# Side-chain swaps in an antibody Fv against a PucR helix-turn-helix domain

A surface rich in lysine and arginine poses a mixed chemical problem: these side chains end in positive charges that need water or a polar partner, yet their long stems offer nonpolar packing. Here they share a patch of helices and loops with tyrosines, scattered acids and exposed backbone. The target is a PucR C-terminal helix-turn-helix domain-containing protein from Fusobacterium, possibly one domain of it.

Target sequence: MDLELLFLNLKKNAIENFKNKVLENISEKDFEEFSNILSVYEEENGSVIHAAEKLFMHKNTLQYKLNKIKRLSGYDPRNLKDFTILSLAFKLKNLE

Starting antibody Fv: VH: QVQLVQSGAEVKKPGASVKVSCKASGYTFTKFSIHWVRQAPGQRLEWMGWIFPNNGNTKYSQKFQGRVTITRDTSASTAYMELSSLRSEDTAVYYCAGEARTKDDKPGLEYWGQGTLVTVSS VL: DIQMTQSPSTLSASVGDRVTITCRASQSIITVLAWYQQKPGKAPKLLIYDASSLQSGVPSRFSGSGSGTEFTLTISSLQPDDFATYYCQQGFGTPYTFGQGTKVEIK

Folding the sequences together gives this model.
Amino acid sequence: MDLELLFLNLKKNAIENFKNKVLENISEKDFEEFSNILSVYEEENGSVIHAAEKLFMHKNTLQYKLNKIKRLSGYDPRNLKDFTILSLAFKLKNLE
Amino acid sequence: QVQLVQSGAEVKKPGASVKVSCKASGYTFTKFSIHWVRQAPGQRLEWMGWIFPNNGNTKYSQKFQGRVTITRDTSASTAYMELSSLRSEDTAVYYCAGEARTKDDKPGLEYWGQGTLVTVSS
Amino acid sequence: DIQMTQSPSTLSASVGDRVTITCRASQSIITVLAWYQQKPGKAPKLLIYDASSLQSGVPSRFSGSGSGTEFTLTISSLQPDDFATYYCQQGFGTPYTFGQGTKVEIK
């Protein structure tokens, strides 16, 4: 409920501009995969080992994908400030 | 064909600042991250930082934090690197370089400007 | 910072020789490594990305291998155009860092 109330108070074009600036170079296919990765990475408290286990992939594969998110967006999921920006952008797009 | 064209050589005194430009052509400016890399005479390449032109996000090497500012003007397809409080050890060739940000893209600095010699001397 | 160490620093070779240059990272960079060629007075040129992938337009005599902390660049049969300085570079962490370079000279 508090999240919905927050969105009701935001200008629609400001939300779109923020999402586009973060997600512009991430394809729809990659968005679904990266959304799952970021969700599990957050759930596992930023542990690459534990997140990779839950994602059924090798830790090196997960590290490469996290680096790809950095390369495409300019925000490194392994950095807490950057992760906050990524997480918000992905969550806002998922509400559509 | 993607081109990165840099501003010309500069001679500066210690304590001054320098601002080098990097104009992109032949491709959409927002499809690359723009990096600044310098090379002092006889030394290795040294990464200074990047900018993502579409969102203006920057990251700097800690060595240059506080002295370097990277900016862009998307309407001019141009990135800028400003280095302040110059010292003689800042004498180097300064390169801008592009790393592709599109869906199938290769990591690596694929496109390079011609370099800008900055000389800092008394 | 992730330190990149190349060996050798200088290499003398003849046309037709097989040349191998090594690069070691101070910590695992998985496969996020690039190789560049640089000639005097010119910008670096990307040869290899992701440790082993050949950049478009680069001759097939160039190849890269390795993962983790140990990487190699191989030139299978050295040509006159290949006398240059070669750099490895990691893009796994920030700052991006380069090796000190390997100069390949005519014997």

All structures and binding outcomes here are computed predictions, with no assay behind them. Numbering runs sequentially along each chain rather than by an antibody scheme. Binder residues are marked heavy or light, and unmarked residues belong to the target.

In the starting design, which is the first lead, CDR-H2 lies against target Lys21 and the stretch around Gly74. CDR-H3 meets Arg71 and Leu72, while the light chain covers the helix from Asn60 to Lys70.

## 1. Heavy F52W

Predicted affinity falls sharply with heavy F52W in CDR-H2. The phenylalanine packs against target Ser73 and Gly74, whereas the tryptophan variant has no reliable pose. Such small target residues bring the ring close to the backbone, probably leaving little room for a larger indole.

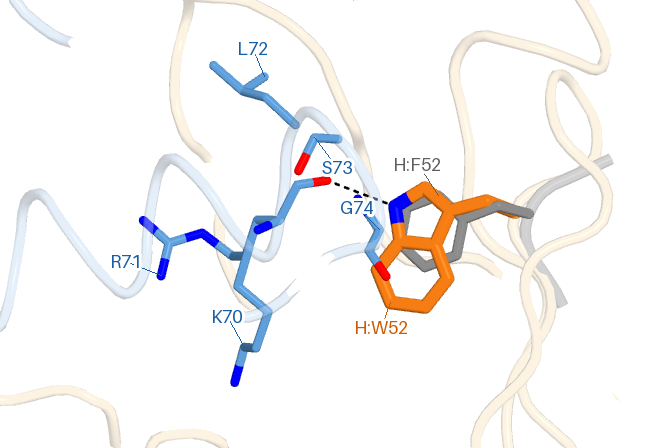
Heavy F52W beside target Lys70 through Gly74, with the old side chain gray, the new one orange and target residues blue. These views use one predicted model apiece and draw its polar contacts as dashes; the description keeps to bonds found in a majority of the models.

## 2. Heavy P107L

Heavy P107L in CDR-H3 is predicted to be strongly deleterious. Proline rests against target Arg71, and with leucine the binder cannot be placed confidently. Proline also restricts the backbone, so the swap may cost loop shape as well as a compact packing surface.

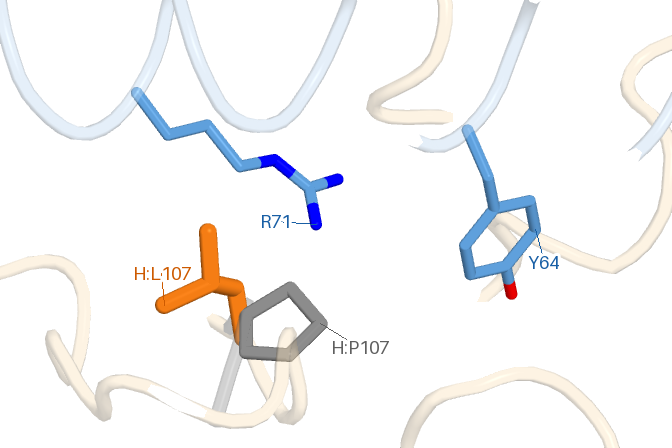
Heavy P107L with target Tyr64 and Arg71.

## 3. Light I30Y

With light I30Y in CDR-L1, predicted affinity is much lower. Isoleucine fits against target Asn60, Gln63 and Tyr64 on one helical face. No trustworthy pose emerges for tyrosine, whose long, rigid ring may not fit there.

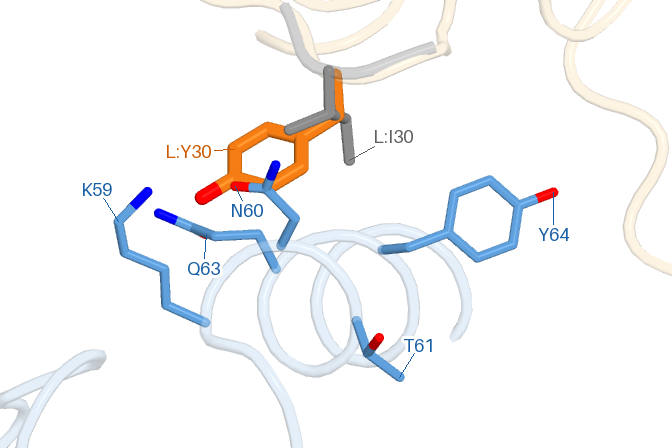
Light I30Y, laid onto the earlier design's pose, near target Asn60, Gln63 and Tyr64.

## 4. Heavy R101M

Heavy R101M in CDR-H3 is predicted to be beneficial. Arginine hydrogen-bonds to the backbone of target Leu72, while methionine packs against Leu72 and Asn25. Elsewhere, heavy Thr30 replaces heavy Asn54 as a hydrogen-bond partner of Glu24, and heavy Trp50 gains packing on Gly74.

A flexible, uncharged side chain plausibly suits the leucine and avoids bringing positive charge to a basic surface. The swap is carried forward in the current lead.

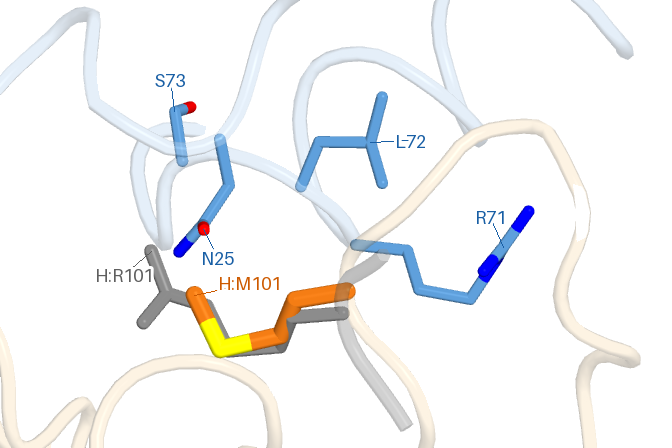
Heavy R101M with target Asn25, Arg71, Leu72 and Ser73.

## 5. Light G91R

Predicted affinity falls steeply with light G91R in CDR-L3. Glycine's backbone hydrogen-bonds to target Lys70, but the arginine variant yields no dependable pose. Added bulk, a positive charge near the lysine or altered backbone geometry could each be responsible.

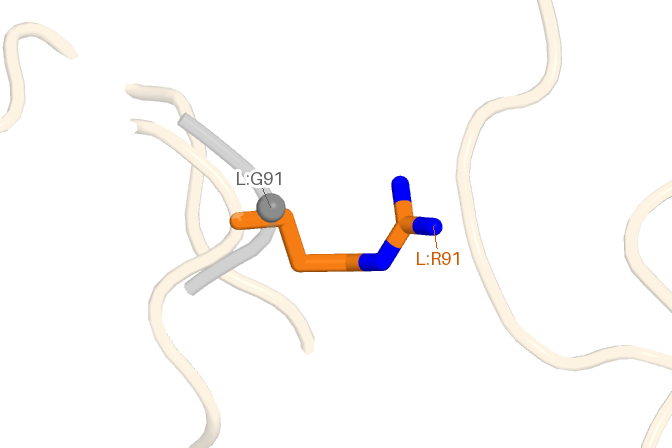
Light G91R, with no target residue close enough to draw.

## 6. Heavy K103S

With heavy K103S in CDR-H3, predicted affinity rises. The original lysine sits near the like charge of target Lys29. Serine instead hydrogen-bonds to Asp30 and, through its backbone, to Lys68, although heavy Trp50 loses its packing on Gly74.

Relief of repulsion and the fit of a small hydroxyl probably both contribute. The current lead now carries heavy R101M/K103S.

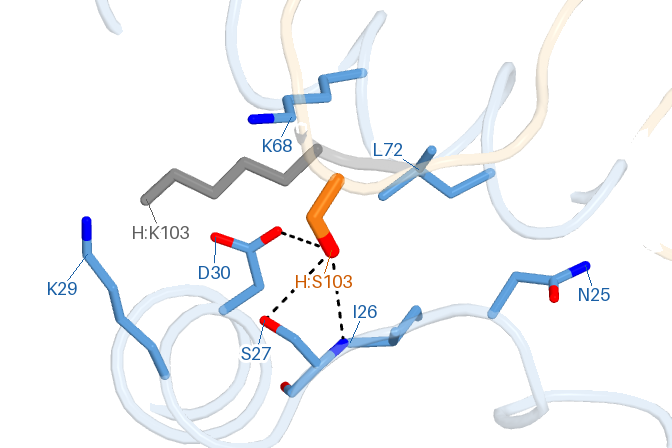
Heavy K103S among target residues including Lys29, Asp30 and Lys68.

## 7. Heavy F52R

Heavy F52R is predicted to be deleterious. In the current lead, the phenylalanine lies against target Arg71, Ser73 and Gly74. Arginine keeps the serine and glycine packing and hydrogen-bonds to the backbone from Arg71 to Ser73.

Heavy Asn57 gains a bond to Tyr75, but heavy Trp50 shifts from Lys70 to Gly74, and heavy Thr30 loses its bonds to Glu24 and Asn25. Phenylalanine seems to fit this spot better than either larger replacement.

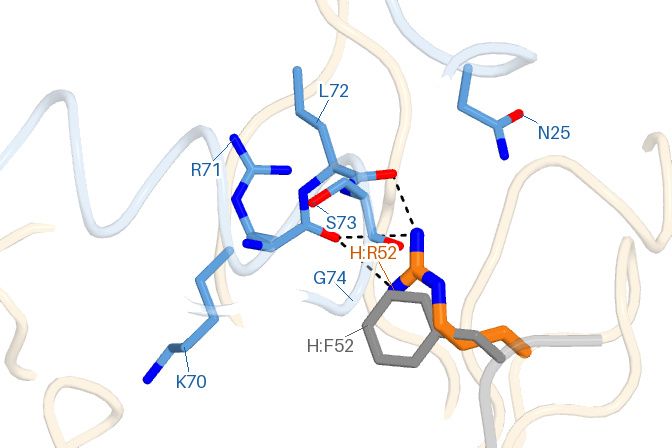
Heavy F52R with target Asn25 and Lys70 through Gly74.

## 8. Heavy D105L

Heavy D105L in CDR-H3 is predicted to be neutral. Both aspartate and leucine only graze target Arg71, which may explain the indifference. Nearby, heavy Thr102 gains packing on Asn25, and heavy Ser103 bonds to Lys68 through its side chain instead of its backbone. The swap is not kept.

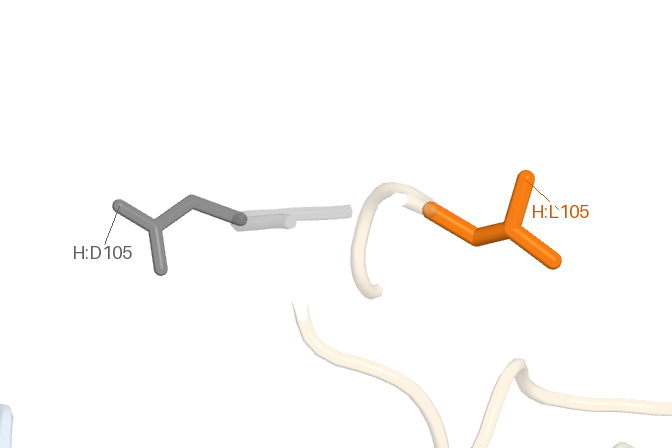
Heavy D105L, with the old binder laid onto the new pose and no target residue near enough to draw.

## 9. Heavy D104S

Predicted affinity holds about steady with heavy D104S in CDR-H3. Neither residue makes lasting contact with the target, so this charge appears to contribute little. The current lead stays as it is.

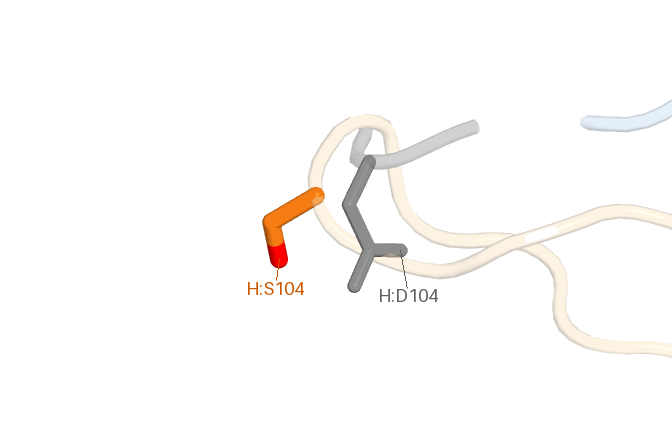
Heavy D104S, with no target residue within drawing range.

## 10. Light D50E

With light D50E in CDR-L2, predicted affinity is lower. Both acids hydrogen-bond to target Tyr64 and pack against it, so the contacts do not explain the loss. Glutamate's extra methylene may make the same interaction harder to hold.

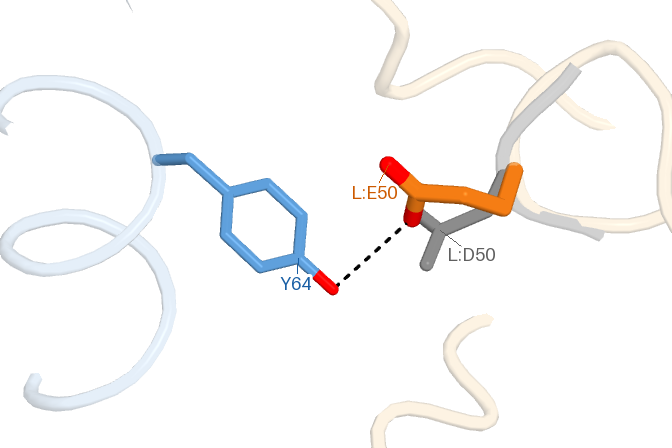
Light D50E beside target Tyr64.

## 11. Heavy N54D

Predicted affinity falls a long way with heavy N54D in CDR-H2. Asparagine hydrogen-bonds to the backbone of target Lys21, and the aspartate variant has no credible placement. The shapes are nearly identical, but an amide can donate a hydrogen bond and a carboxylate cannot. The swap may therefore leave a negative charge facing a backbone carbonyl.

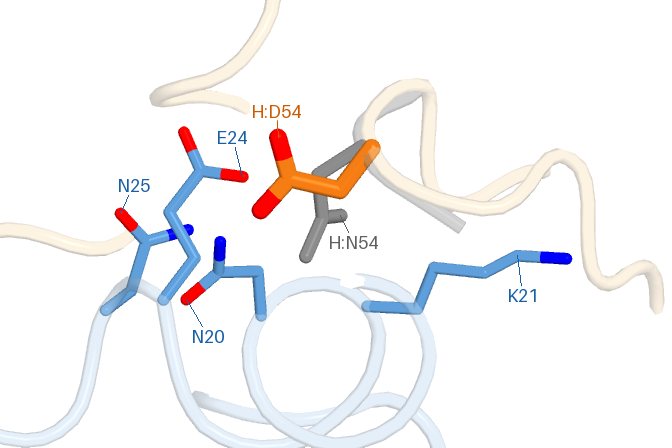
Heavy N54D, laid onto the earlier design's pose, with target Asn20, Lys21, Glu24 and Asn25.

## 12. Heavy K106D

Heavy K106D in CDR-H3 is predicted to be deleterious. Lysine only brushes target Arg71, whereas aspartate forms a salt bridge with it, hydrogen-bonds to Asn67 and packs against Tyr64. The heavy Asp105 backbone also gains a bond to Arg71.

However, the heavy Thr30 backbone releases Asn25, heavy Ser103 releases Asp30, and light Asp50 stops packing on Tyr64. An attractive local charge pair apparently fails to repay those losses.

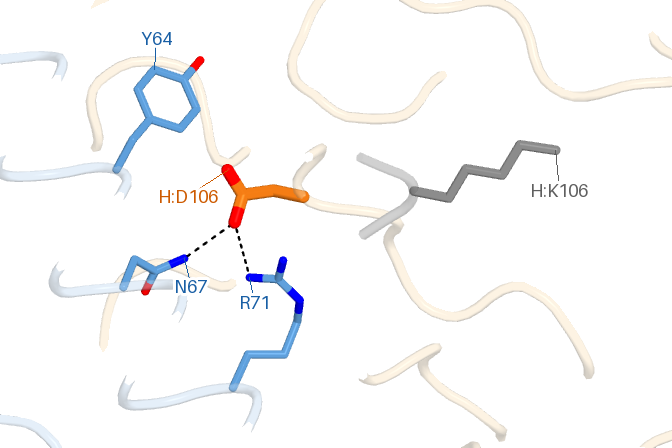
Heavy K106D, with the old binder laid onto the new pose, near target Tyr64, Asn67 and Arg71.

## 13. Light V32N

Predicted affinity is far lower with light V32N in CDR-L1. Valine lightly touches target Tyr64 and Asn67. Asparagine makes a hydrogen bond to Asn67, but light Ile30 loses packing on Tyr64 and light Phe92 loses it on Arg78. Valine may matter mainly as a nonpolar support for these neighbours.

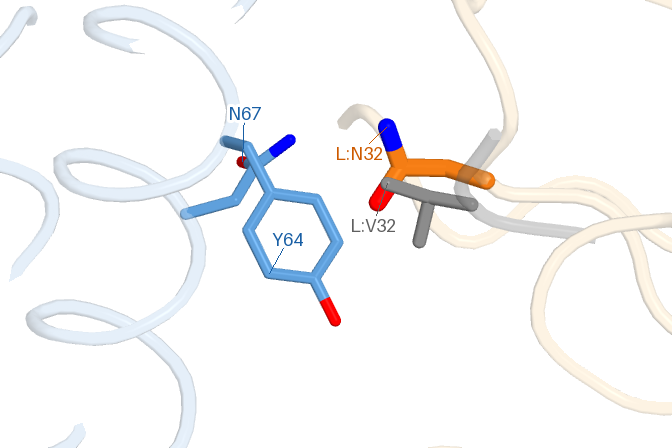
Light V32N with target Tyr64 and Asn67.

## 14. Light Y96T

With light Y96T in CDR-L3, predicted affinity falls. Tyrosine just reaches target Lys70, and threonine has no persistent contact. The light Gly91 backbone gains a bond to Asn67, but heavy Phe52 loses its Arg71 packing and the heavy Ser103 backbone loses its bond to Lys68. The ring may help position the heavy-chain loops.

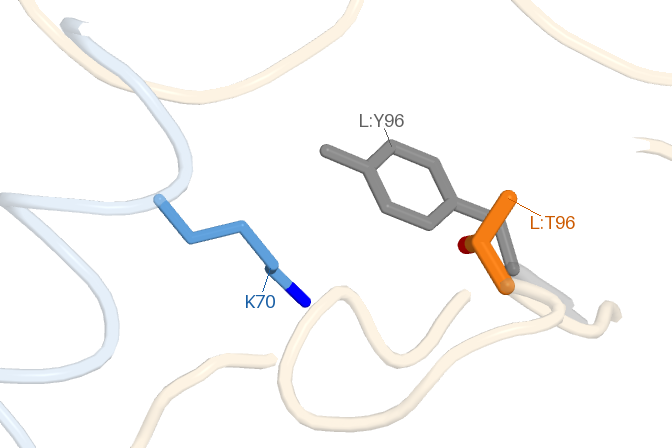
Light Y96T near target Lys70.

## 15. Heavy M101Y

Heavy M101Y is predicted to be deleterious. Tyrosine retains methionine's packing on target Asn25 and Leu72, extends it to Arg71, and hydrogen-bonds to Asn25 and the Arg71 backbone. Heavy Asp105 also gains a salt bridge with Arg71.

Against this, the backbones of heavy Thr30 and heavy Ala100 lose their bonds to Asn25 and Arg71 respectively, and heavy Ser103 loses Asp30. Methionine may suit this position because it packs without arginine's charge or tyrosine's rigid bulk.

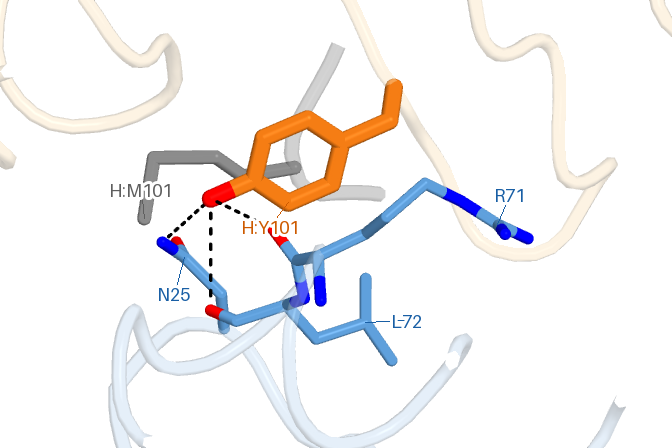
Heavy M101Y with target Asn25, Arg71 and Leu72.

## 16. Light T31N

Light T31N in CDR-L1 leaves predicted affinity essentially unchanged. Each small polar side chain makes only glancing contact with target Tyr64, suggesting a peripheral position. This round leaves the current lead in place.

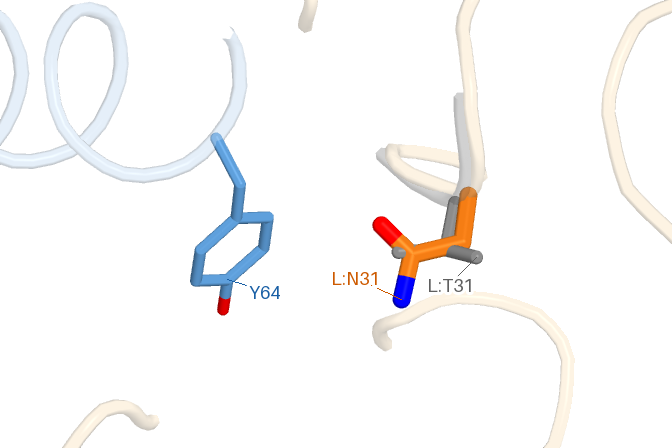
Light T31N near target Tyr64.

## 17. Light D50L

Predicted affinity falls sharply with light D50L. Leucine keeps aspartate's packing on target Tyr64 but cannot make its hydrogen bond. Heavy Asp105 picks up a bond to Tyr64 and a salt bridge with Arg71, without rescuing the design. Together with round 10, this suggests that both the carboxylate and its short reach matter.

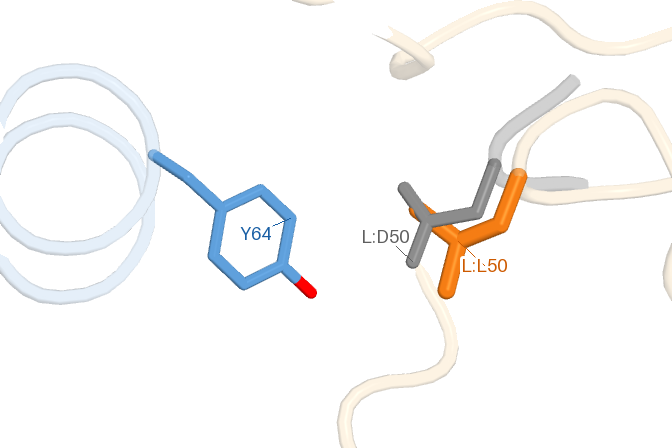
Light D50L beside target Tyr64.

## 18. Heavy E99N

Heavy E99N in CDR-H3 is predicted to be highly deleterious. Glutamate packs against target Arg71, while the asparagine variant gives no convincing pose. Being shorter and neutral, asparagine may sacrifice both reach and general attraction to the basic surface.

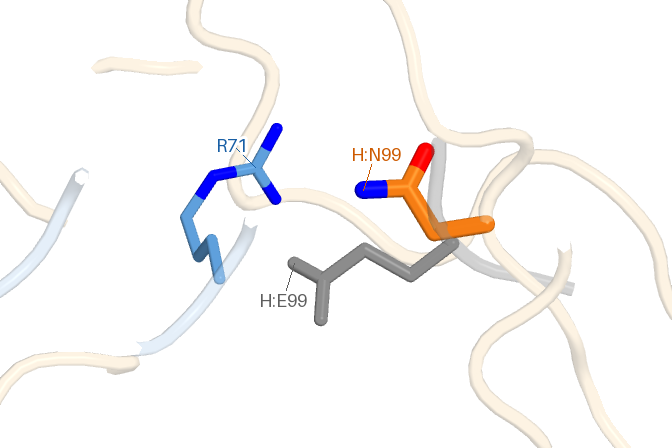
Heavy E99N near target Arg71.

## The resulting design and what the target wants

The best design overall is heavy R101M/K103S. Its predicted affinity is much higher than that of the starting Fv, and its interface is modelled with moderate confidence.

Final sequence: VH: QVQLVQSGAEVKKPGASVKVSCKASGYTFTKFSIHWVRQAPGQRLEWMGWIFPNNGNTKYSQKFQGRVTITRDTSASTAYMELSSLRSEDTAVYYCAGEAMTSDDKPGLEYWGQGTLVTVSS VL: DIQMTQSPSTLSASVGDRVTITCRASQSIITVLAWYQQKPGKAPKLLIYDASSLQSGVPSRFSGSGSGTEFTLTISSLQPDDFATYYCQQGFGTPYTFGQGTKVEIK

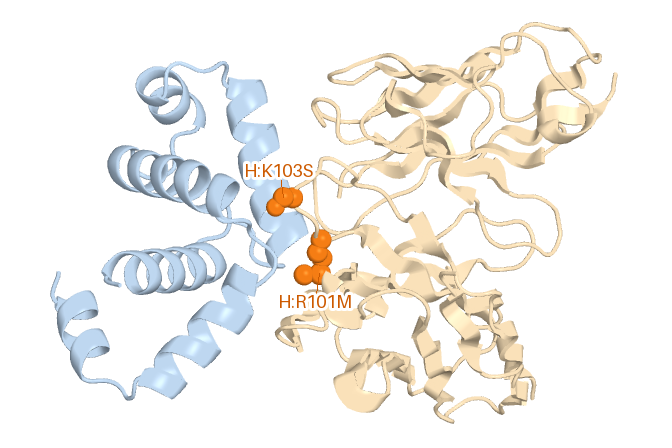
The whole final complex, with the target pale blue, the binder pale orange and the side chains changed by heavy R101M/K103S as orange spheres.

In CDR-H3, the predictions favor a flexible nonpolar side chain at heavy 101, against target Asn25 and Leu72, and a small polar one at heavy 103, near Asp30 and Lys68. Both fare better than the positive residues they replace.

Around target Arg71 through Gly74, they favor keeping the acid of heavy Glu99, the compact ring of heavy Pro107 and the phenyl ring of heavy Phe52. The Lys21 backbone appears to want the neutral amide of heavy Asn54. Near Tyr64, the preferred residues are the short acid light Asp50 and the aliphatic light Ile30 and light Val32, with the tiny light Gly91 and aromatic light Tyr96 near Lys70. Heavy 104, heavy 105 and light 31 tolerate the swaps tried, without benefit.

The predictions disfavor enlarging residues that already sit against the target, and they warn against treating every lightly contacting residue as dispensable. A new hydrogen bond or salt bridge should be weighed against what it displaces, because on this surface several such gains come with losses elsewhere and lower predicted affinity.